The target was a WD40 repeat domain-containing protein from Shewanella algicola, possibly a single domain of it, with this sequence: MISSFSRPQQITSVSFDDANRRLFIADALDNNVIIDTQTTQSVSHLDYLERYRYFRQALFVNHGKNLITATSKQSVIYWDTSSGKELFHWDITAYNAGTTVFSMVMKPNGKLLTLSSNGALETWSL

The starting binder was a 64-residue miniprotein: DDYYYEYYINGVRITELPDSNEDKAVYVLEKKYKDENGKKKQLDLTITFYKDGTSELKLKKKDL

The predicted pose of the binder on its target:
Amino acid sequence: MISSFSRPQQITSVSFDDANRRLFIADALDNNVIIDTQTTQSVSHLDYLERYRYFRQALFVNHGKNLITATSKQSVIYWDTSSGKELFHWDITAYNAGTTVFSMVMKPNGKLLTLSSNGALETWSL
Amino acid sequence: DDYYYEYYINGVRITELPDSNEDKAVYVLEKKYKDENGKKKQLDLTITFYKDGTSELKLKKKDL
Repeated sequence: MISSFSRPQQITSVSFDDANRRLFIADALDNNVIIDTQTTQSVSHLDYLERYRYFRQALFVNHGKNLITATSKQSVIYWDTSSGKELFHWDITAYNAGTTVFSMVMKPNGKLLTLSSNGALETWSL
Repeated sequence: DDYYYEYYINGVRITELPDSNEDKAVYVLEKKYKDENGKKKQLDLTITFYKDGTSELKLKKKDL
């Protein structure tokens, strides 16, 4: 079975959840969708419109119940996967105006680890 | 600001469009796994970046 998802702009991030049942697709025009990989239908669209702050990084957590996205700036957002609604957001430490998130990983202790473009390695309790 | 976007697929950085001599850039990911019932599955993800700035994602599912 083959499914195709065309975008009028560049795809900026793609991520699978741990069960490979959810696929997140982000583009440069805020077409940020979560797909069920079995049915290829949309589960939700993120309720997000920030024109100049597209998502570069995305990480599913809690067995796909939540999604963490990092913008092209310092903002990190925690989402409810089913509704596409933001639950909360915060900024990483930004020592200068170009700071962004290079990488995110969930540590075994349940805390989020972020590496910024300015070299800051930070741990967050969510 | 810079027109280069950084693109990541499962944490792996990819580039946007190839140089002017290519009509498109294609990136492929093959993902093999076992589902919740222990059945072997494969997802083939193909991402294409076109010279006109559009993109396409193809998802192919296989039972192994």

The site centred on the target's N-terminal stretch, M1 to F16. The binder's fourth strand paired with its first part, while a binder loop and two further strands covered target I11, V14 and F16. All structures were modelled, so every binding effect is a prediction rather than a measurement. Each variant was compared with the parent sequence, the best design up to that point.

The first variant carried L45K and E56D. Binder L45, in the third strand, lay against target F16, and E56, in the fourth, hydrogen-bonded to target S4. The predicted grip was far looser than before, and no reliable pose emerged. A charge beside the phenyl ring, or a shortened reach toward the serine, could have been responsible.

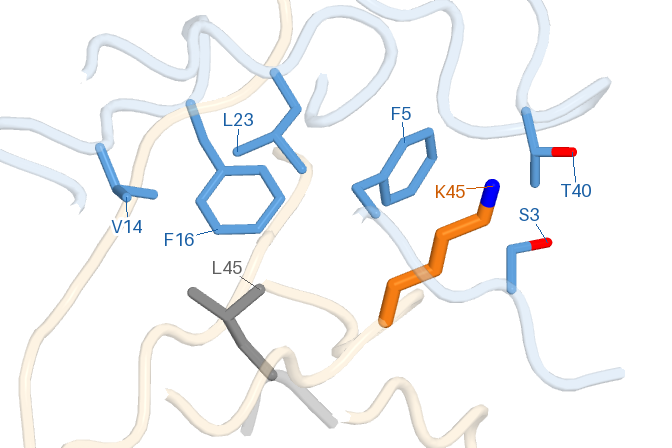
L45K on the parent's pose near target V14, F16 and L23, with the old side chain gray, the new one orange and target residues blue. Only one of the repeated predictions is pictured each time, with dashes for its possible hydrogen bonds; only those that persist from model to model count as bonds in the text.

E56Y and K60W replaced the partner of target S4 and a fourth-strand lysine resting on target I2. According to the model, they likely diminished binding severely. The binder's placement was uncertain, and the large aromatic rings may have fitted poorly along the paired strands.

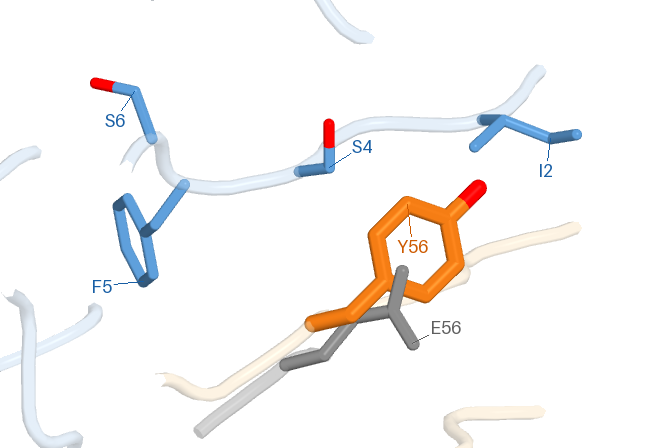
E56Y beside target I2, S4, F5 and S6.

E56M came with L59A, at a leucine that paired with the backbone of target S3 and touched target T37. A large impairment was predicted, with no dependable pose. Methionine lacks the hydrogen-bonding carboxylate and alanine offers little packing surface, so either loss might have mattered.

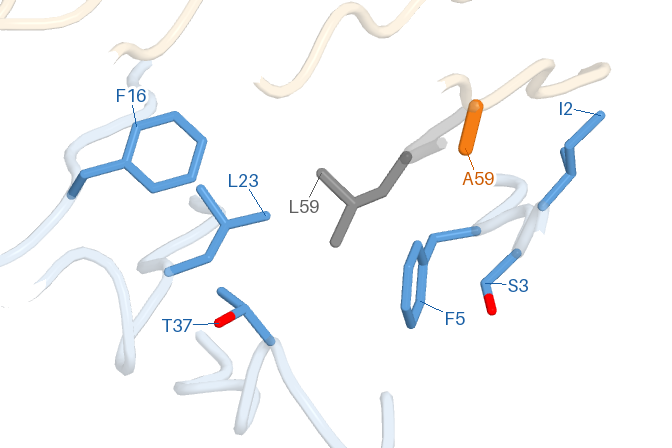
L59A on the parent's pose near target S3, F5 and T37.

I9A shortened a loop residue touching target V14, and L57K replaced a fourth-strand leucine nestled among target F5, I11 and I25. Modelled with the target, this variant seemed a much weaker binder and could not be placed reliably. Burying lysine among nonpolar groups would probably be costly, though the alanine also removed hydrophobic surface.

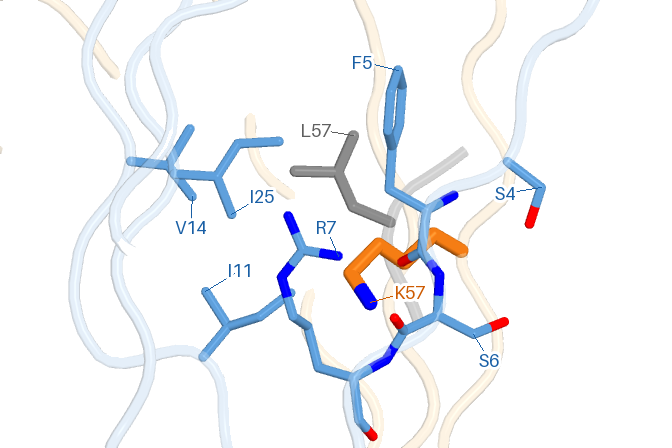
L57K on the parent's pose among target F5, I11 and I25.

S55F was combined with K60T at the target I2 contact. Binder S55, in the fourth strand, paired with target R7 and hydrogen-bonded to the backbone of target Q9 and I11. The predicted hold was looser and the pose doubtful. Phenylalanine has no hydroxyl to offer this target loop and may have crowded it.

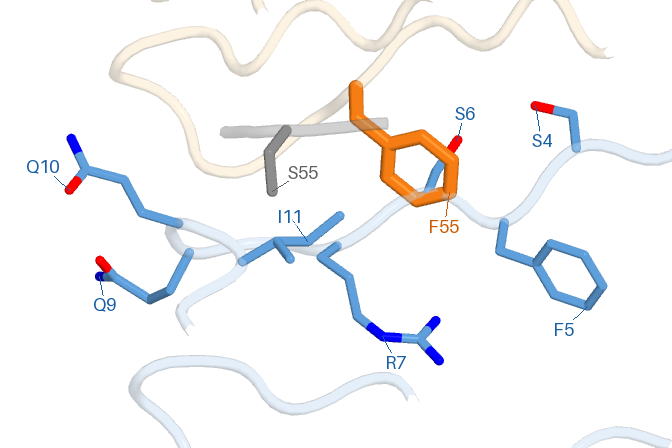
S55F on the parent's pose beside target R7, Q9, Q10 and I11.

Y33W changed a second-strand residue touching target N20, and F49L a third-strand residue covering target Q10 and I11. The model suggested little effect on binding. W33 still reached N20, while L49 kept only Q10, and binder Y7 and Y8 lost hydrogen bonds to target Q10 and V14. The contacts did not explain why these losses were tolerated, and the parent sequence was kept.

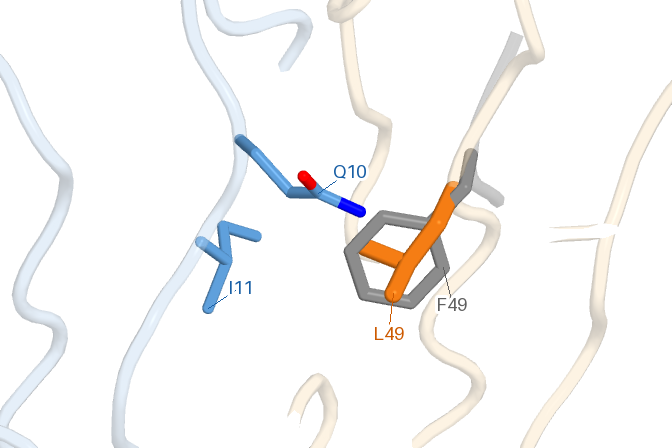
F49L beside target Q10 and I11.

F49L was next paired with E16I, in a binder loop position that had no steady target contact. Impaired binding was predicted, without a trustworthy pose. Since F49L had been tolerated alongside Y33W, E16I or this particular combination may have been at fault, for reasons the contacts did not reveal.

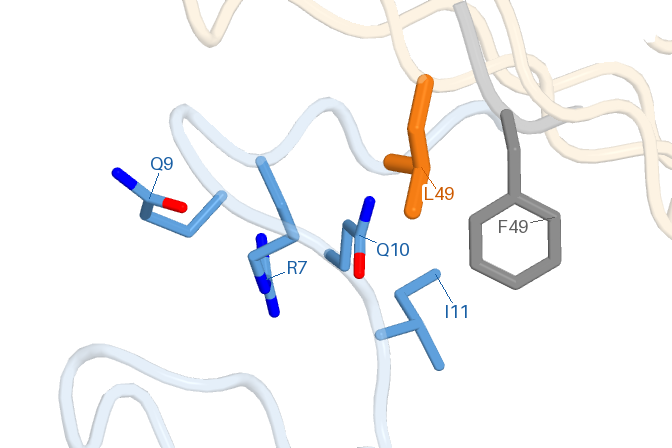
F49L on the parent's pose near target Q9, Q10 and I11.

N10L altered a loop asparagine bonded to the backbone of target V14 and F16, and T54N a fourth-strand threonine lying on target P8. The modelled variant appeared to bind more weakly, and its position was uncertain. Leucine cannot form side-chain hydrogen bonds, and asparagine may suit a proline ring less well than threonine does.

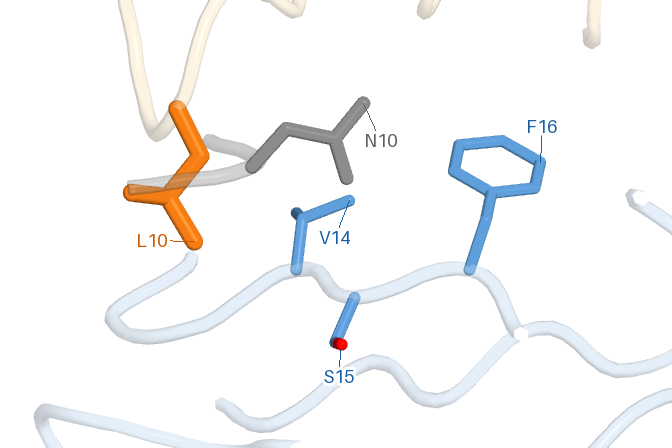
N10L beside target V14, S15 and F16.

L45N and L59Q put amides in place of the leucines touching target F16 and T37. The computed grip was far looser, with no convincing pose. Both swaps made nonpolar contact surfaces polar, which plausibly reduced the benefit of burying them.

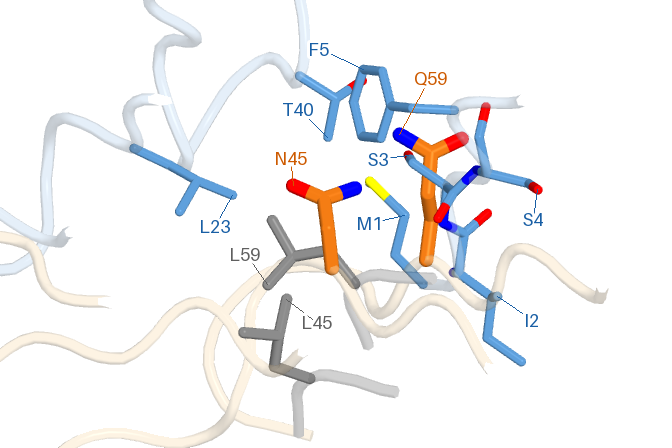
L59Q and L45N on the parent's pose near target S3, F5 and L23.

Y5F removed the hydroxyl from a loop tyrosine touching target Y54, while K60T shortened the side chain on target I2. By the model's account, binding was likely unchanged. Both contacts survived and F5 also reached target A28, although binder Y7 lost target Q10. Neither the hydroxyl nor the lysine charge appeared essential, which pointed toward S55F in the earlier pairing with K60T. The parent sequence was retained.

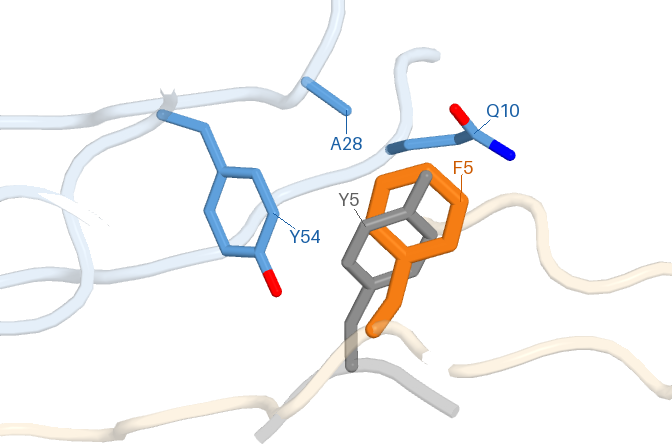
Y5F near target Q10, A28 and Y54.

L59V, at the target T37 contact, came with K61L. Binder K61 ended the strand pairing at target M1 and hydrogen-bonded to the backbone of target T37 and Q38. A large loss of binding was predicted, and the pose was unreliable. Valine may have been too short to replace leucine, though the lysine's polar bonds were also given up.

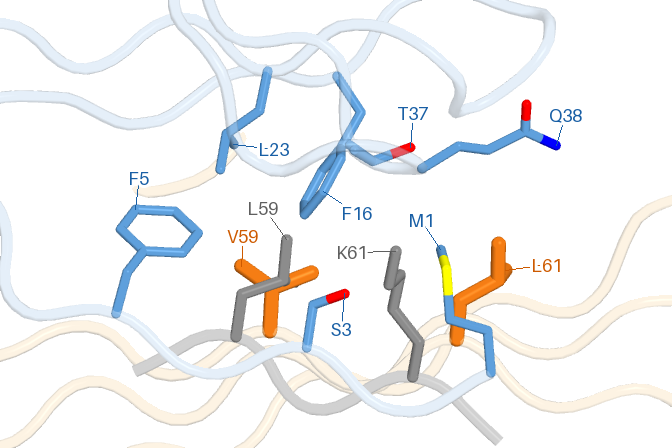
K61L and L59V near target M1, S3, T37 and Q38.

S55I and L57D replaced the serine bonded to the target's Q9–I11 loop and the leucine facing target F5, I11 and I25. In the model this variant seemed far weaker and found no secure position. A buried carboxylate and a branched group in place of the hydroxyl were both plausible causes.

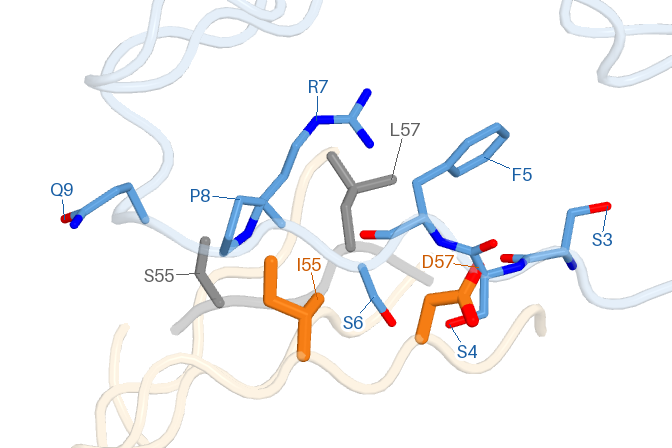
L57D and S55I on the parent's pose along target F5, R7 and Q9.

G53N added a side chain where the fourth strand paired with target Q10, and K61I replaced the lysine contacting target M1, T37 and Q38. The predicted grip was tighter than before. N53 added a hydrogen bond to Q10, I61 kept M1 but lost the bonds to T37 and Q38, and binder E36 formed a salt bridge with target R21. The new polar contacts may have helped, and the lysine's bonds seemed dispensable. Both swaps entered the parent sequence.

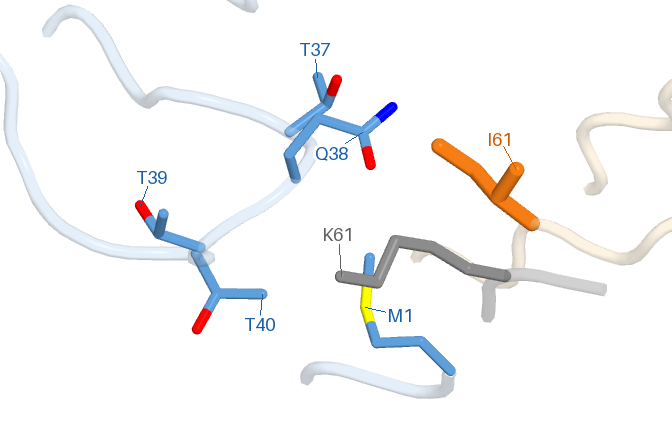
K61I near target M1, T37 and Q38.

Y7F changed a loop tyrosine that hydrogen-bonded to target Q10 and touched target I11, while L45Y enlarged the residue on target F16. The model indicated that they likely enhanced binding. F7 lay against target I11 and T12, Y45 stayed on F16, and binder Y5 gained contacts with target Q9 and Q10, although N53 lost its added hydrogen bond. Aromatic packing on F16 could have contributed, but neither swap was tested alone. Both were carried forward.

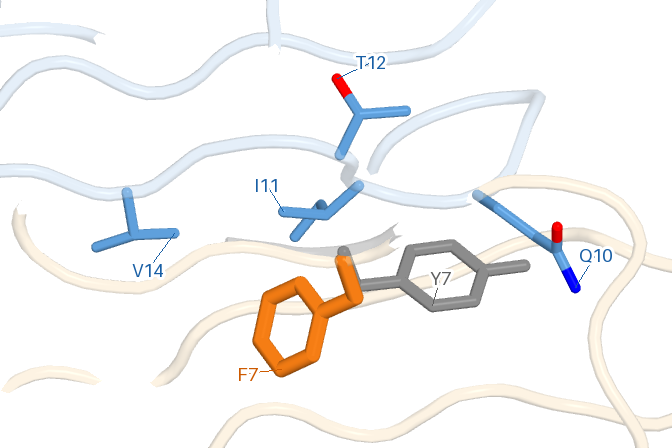
Y7F beside target Q10, I11 and T12.

I47S replaced a third-strand isoleucine on target V14, and E56L the glutamate touching target S4 and S6. Binding was predicted to suffer greatly, with no credible pose. A small polar group opposite valine and a nonpolar one opposite serines both looked like chemical mismatches.

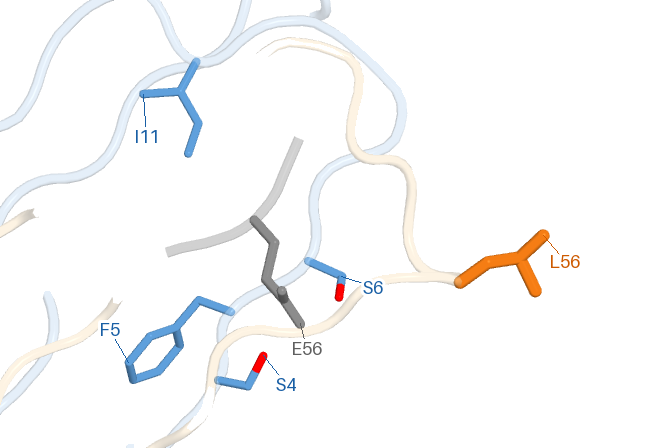
E56L on the parent's pose beside target S4, F5 and S6.

Y3A trimmed a loop residue that only grazed target Q10, and T54I changed the residue on target P8. The modelled complex suggested a weaker binder. A3 still skimmed Q10, I54 made only faint contact with target R7 and P8, and binder K31 and Y33 lost interactions with target N20. Poorer seating on the proline was one possible cause.

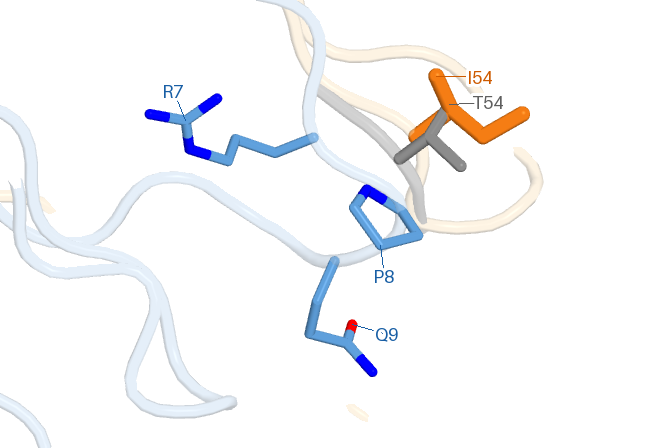
T54I near target R7, P8 and Q9.

Y5A removed a ring that by now touched target Q9, Q10, T12, A28 and Y54, and S55Y enlarged the serine at the target's Q9–I11 loop. The expected grip was far looser, and the pose unresolved. Lost aromatic packing and crowding of the loop could each have contributed.

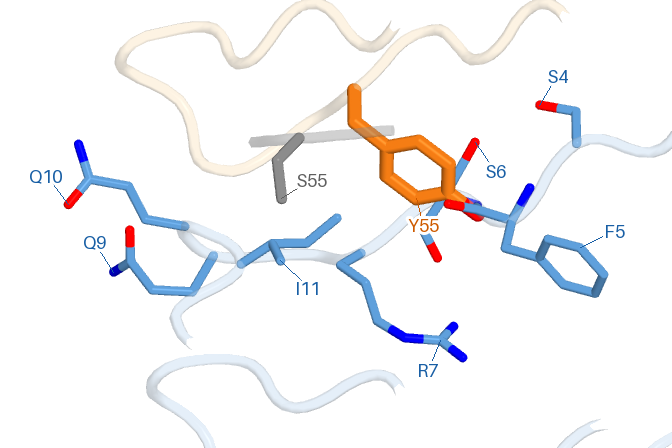
S55Y on the parent's pose beside target R7, Q9, Q10 and I11.

N53S shortened the residue paired with target Q10, and S55H put a ring at the serine bonded to the same loop. The model implied sharply diminished binding and gave no firm placement. Because position 53 had earlier accommodated glycine, the bulk of histidine seemed the likelier cause.

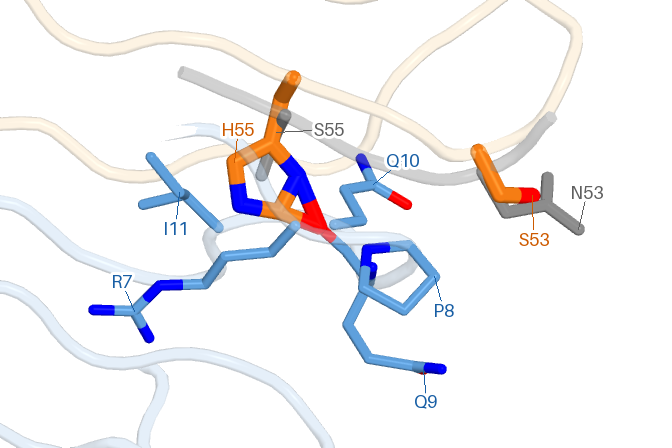
S55H and N53S near target R7, Q9, Q10 and I11.

E6D shortened a loop glutamate that formed a salt bridge with target R56 and a backbone hydrogen bond with target Y54. K58E reversed the charge of a fourth-strand residue touching target S4. Enhanced binding was predicted. D6 kept the salt bridge and hydrogen-bonded to Y54, E58 rested on target I2, and binder L59 reached target F5, while Y5 lost some contacts. The shorter acid may have fitted better between Y54 and R56, though its share could not be separated from that of K58E. Both swaps were kept.

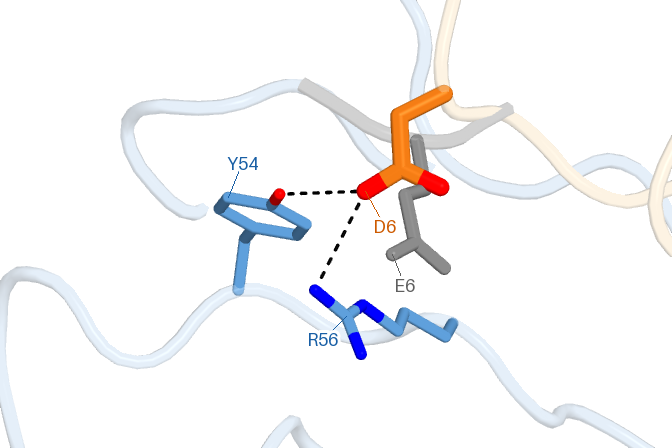
E6D beside target Y54 and R56.

This variant was the best overall, with a confidently modelled interface and far better predicted binding than the start. It carried E6D, Y7F, L45Y, G53N, K58E and K61I: DDYYYDFYINGVRITELPDSNEDKAVYVLEKKYKDENGKKKQLDYTITFYKDNTSELELKIKDL

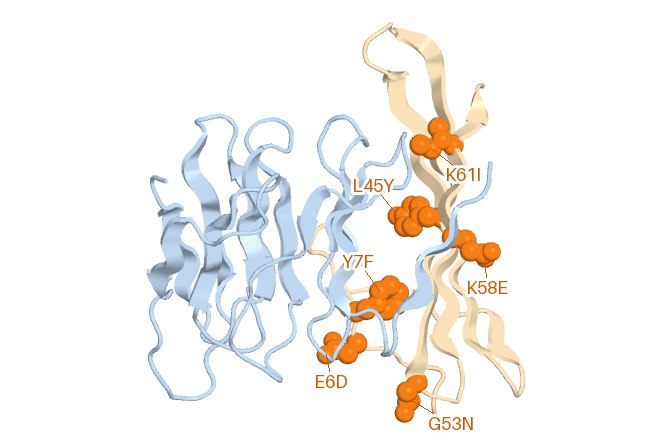
The final complex, with the target pale blue, the binder pale orange and side chains differing from the start as orange spheres.

The predictions favored a binder whose fourth strand paired with target S3, F5, R7 and Q10. Along that strand, they favored a small hydroxyl at 55 for the target's loop backbone, threonine at 54 on target P8, glutamate at 56 facing target S4 and S6, and leucines at 57 and 59 for the hydrophobic surface around target F5 and I25. Elsewhere, the preferred designs had leucine or tyrosine at 45 on target F16, aromatic rings at 5 and 7, an acid at 6 for target R56, and backbone bonds from Y8 and N10 to target V14. Positions 33, 49, 60 and 61 allowed some variation.

The changes to avoid, on these predictions, were bulk at 55, charge at 57, lysine or asparagine at 45, smaller or polar residues at 59, and replacement of E56. Because every swap was tested with a partner, each of these preferences remained an inference.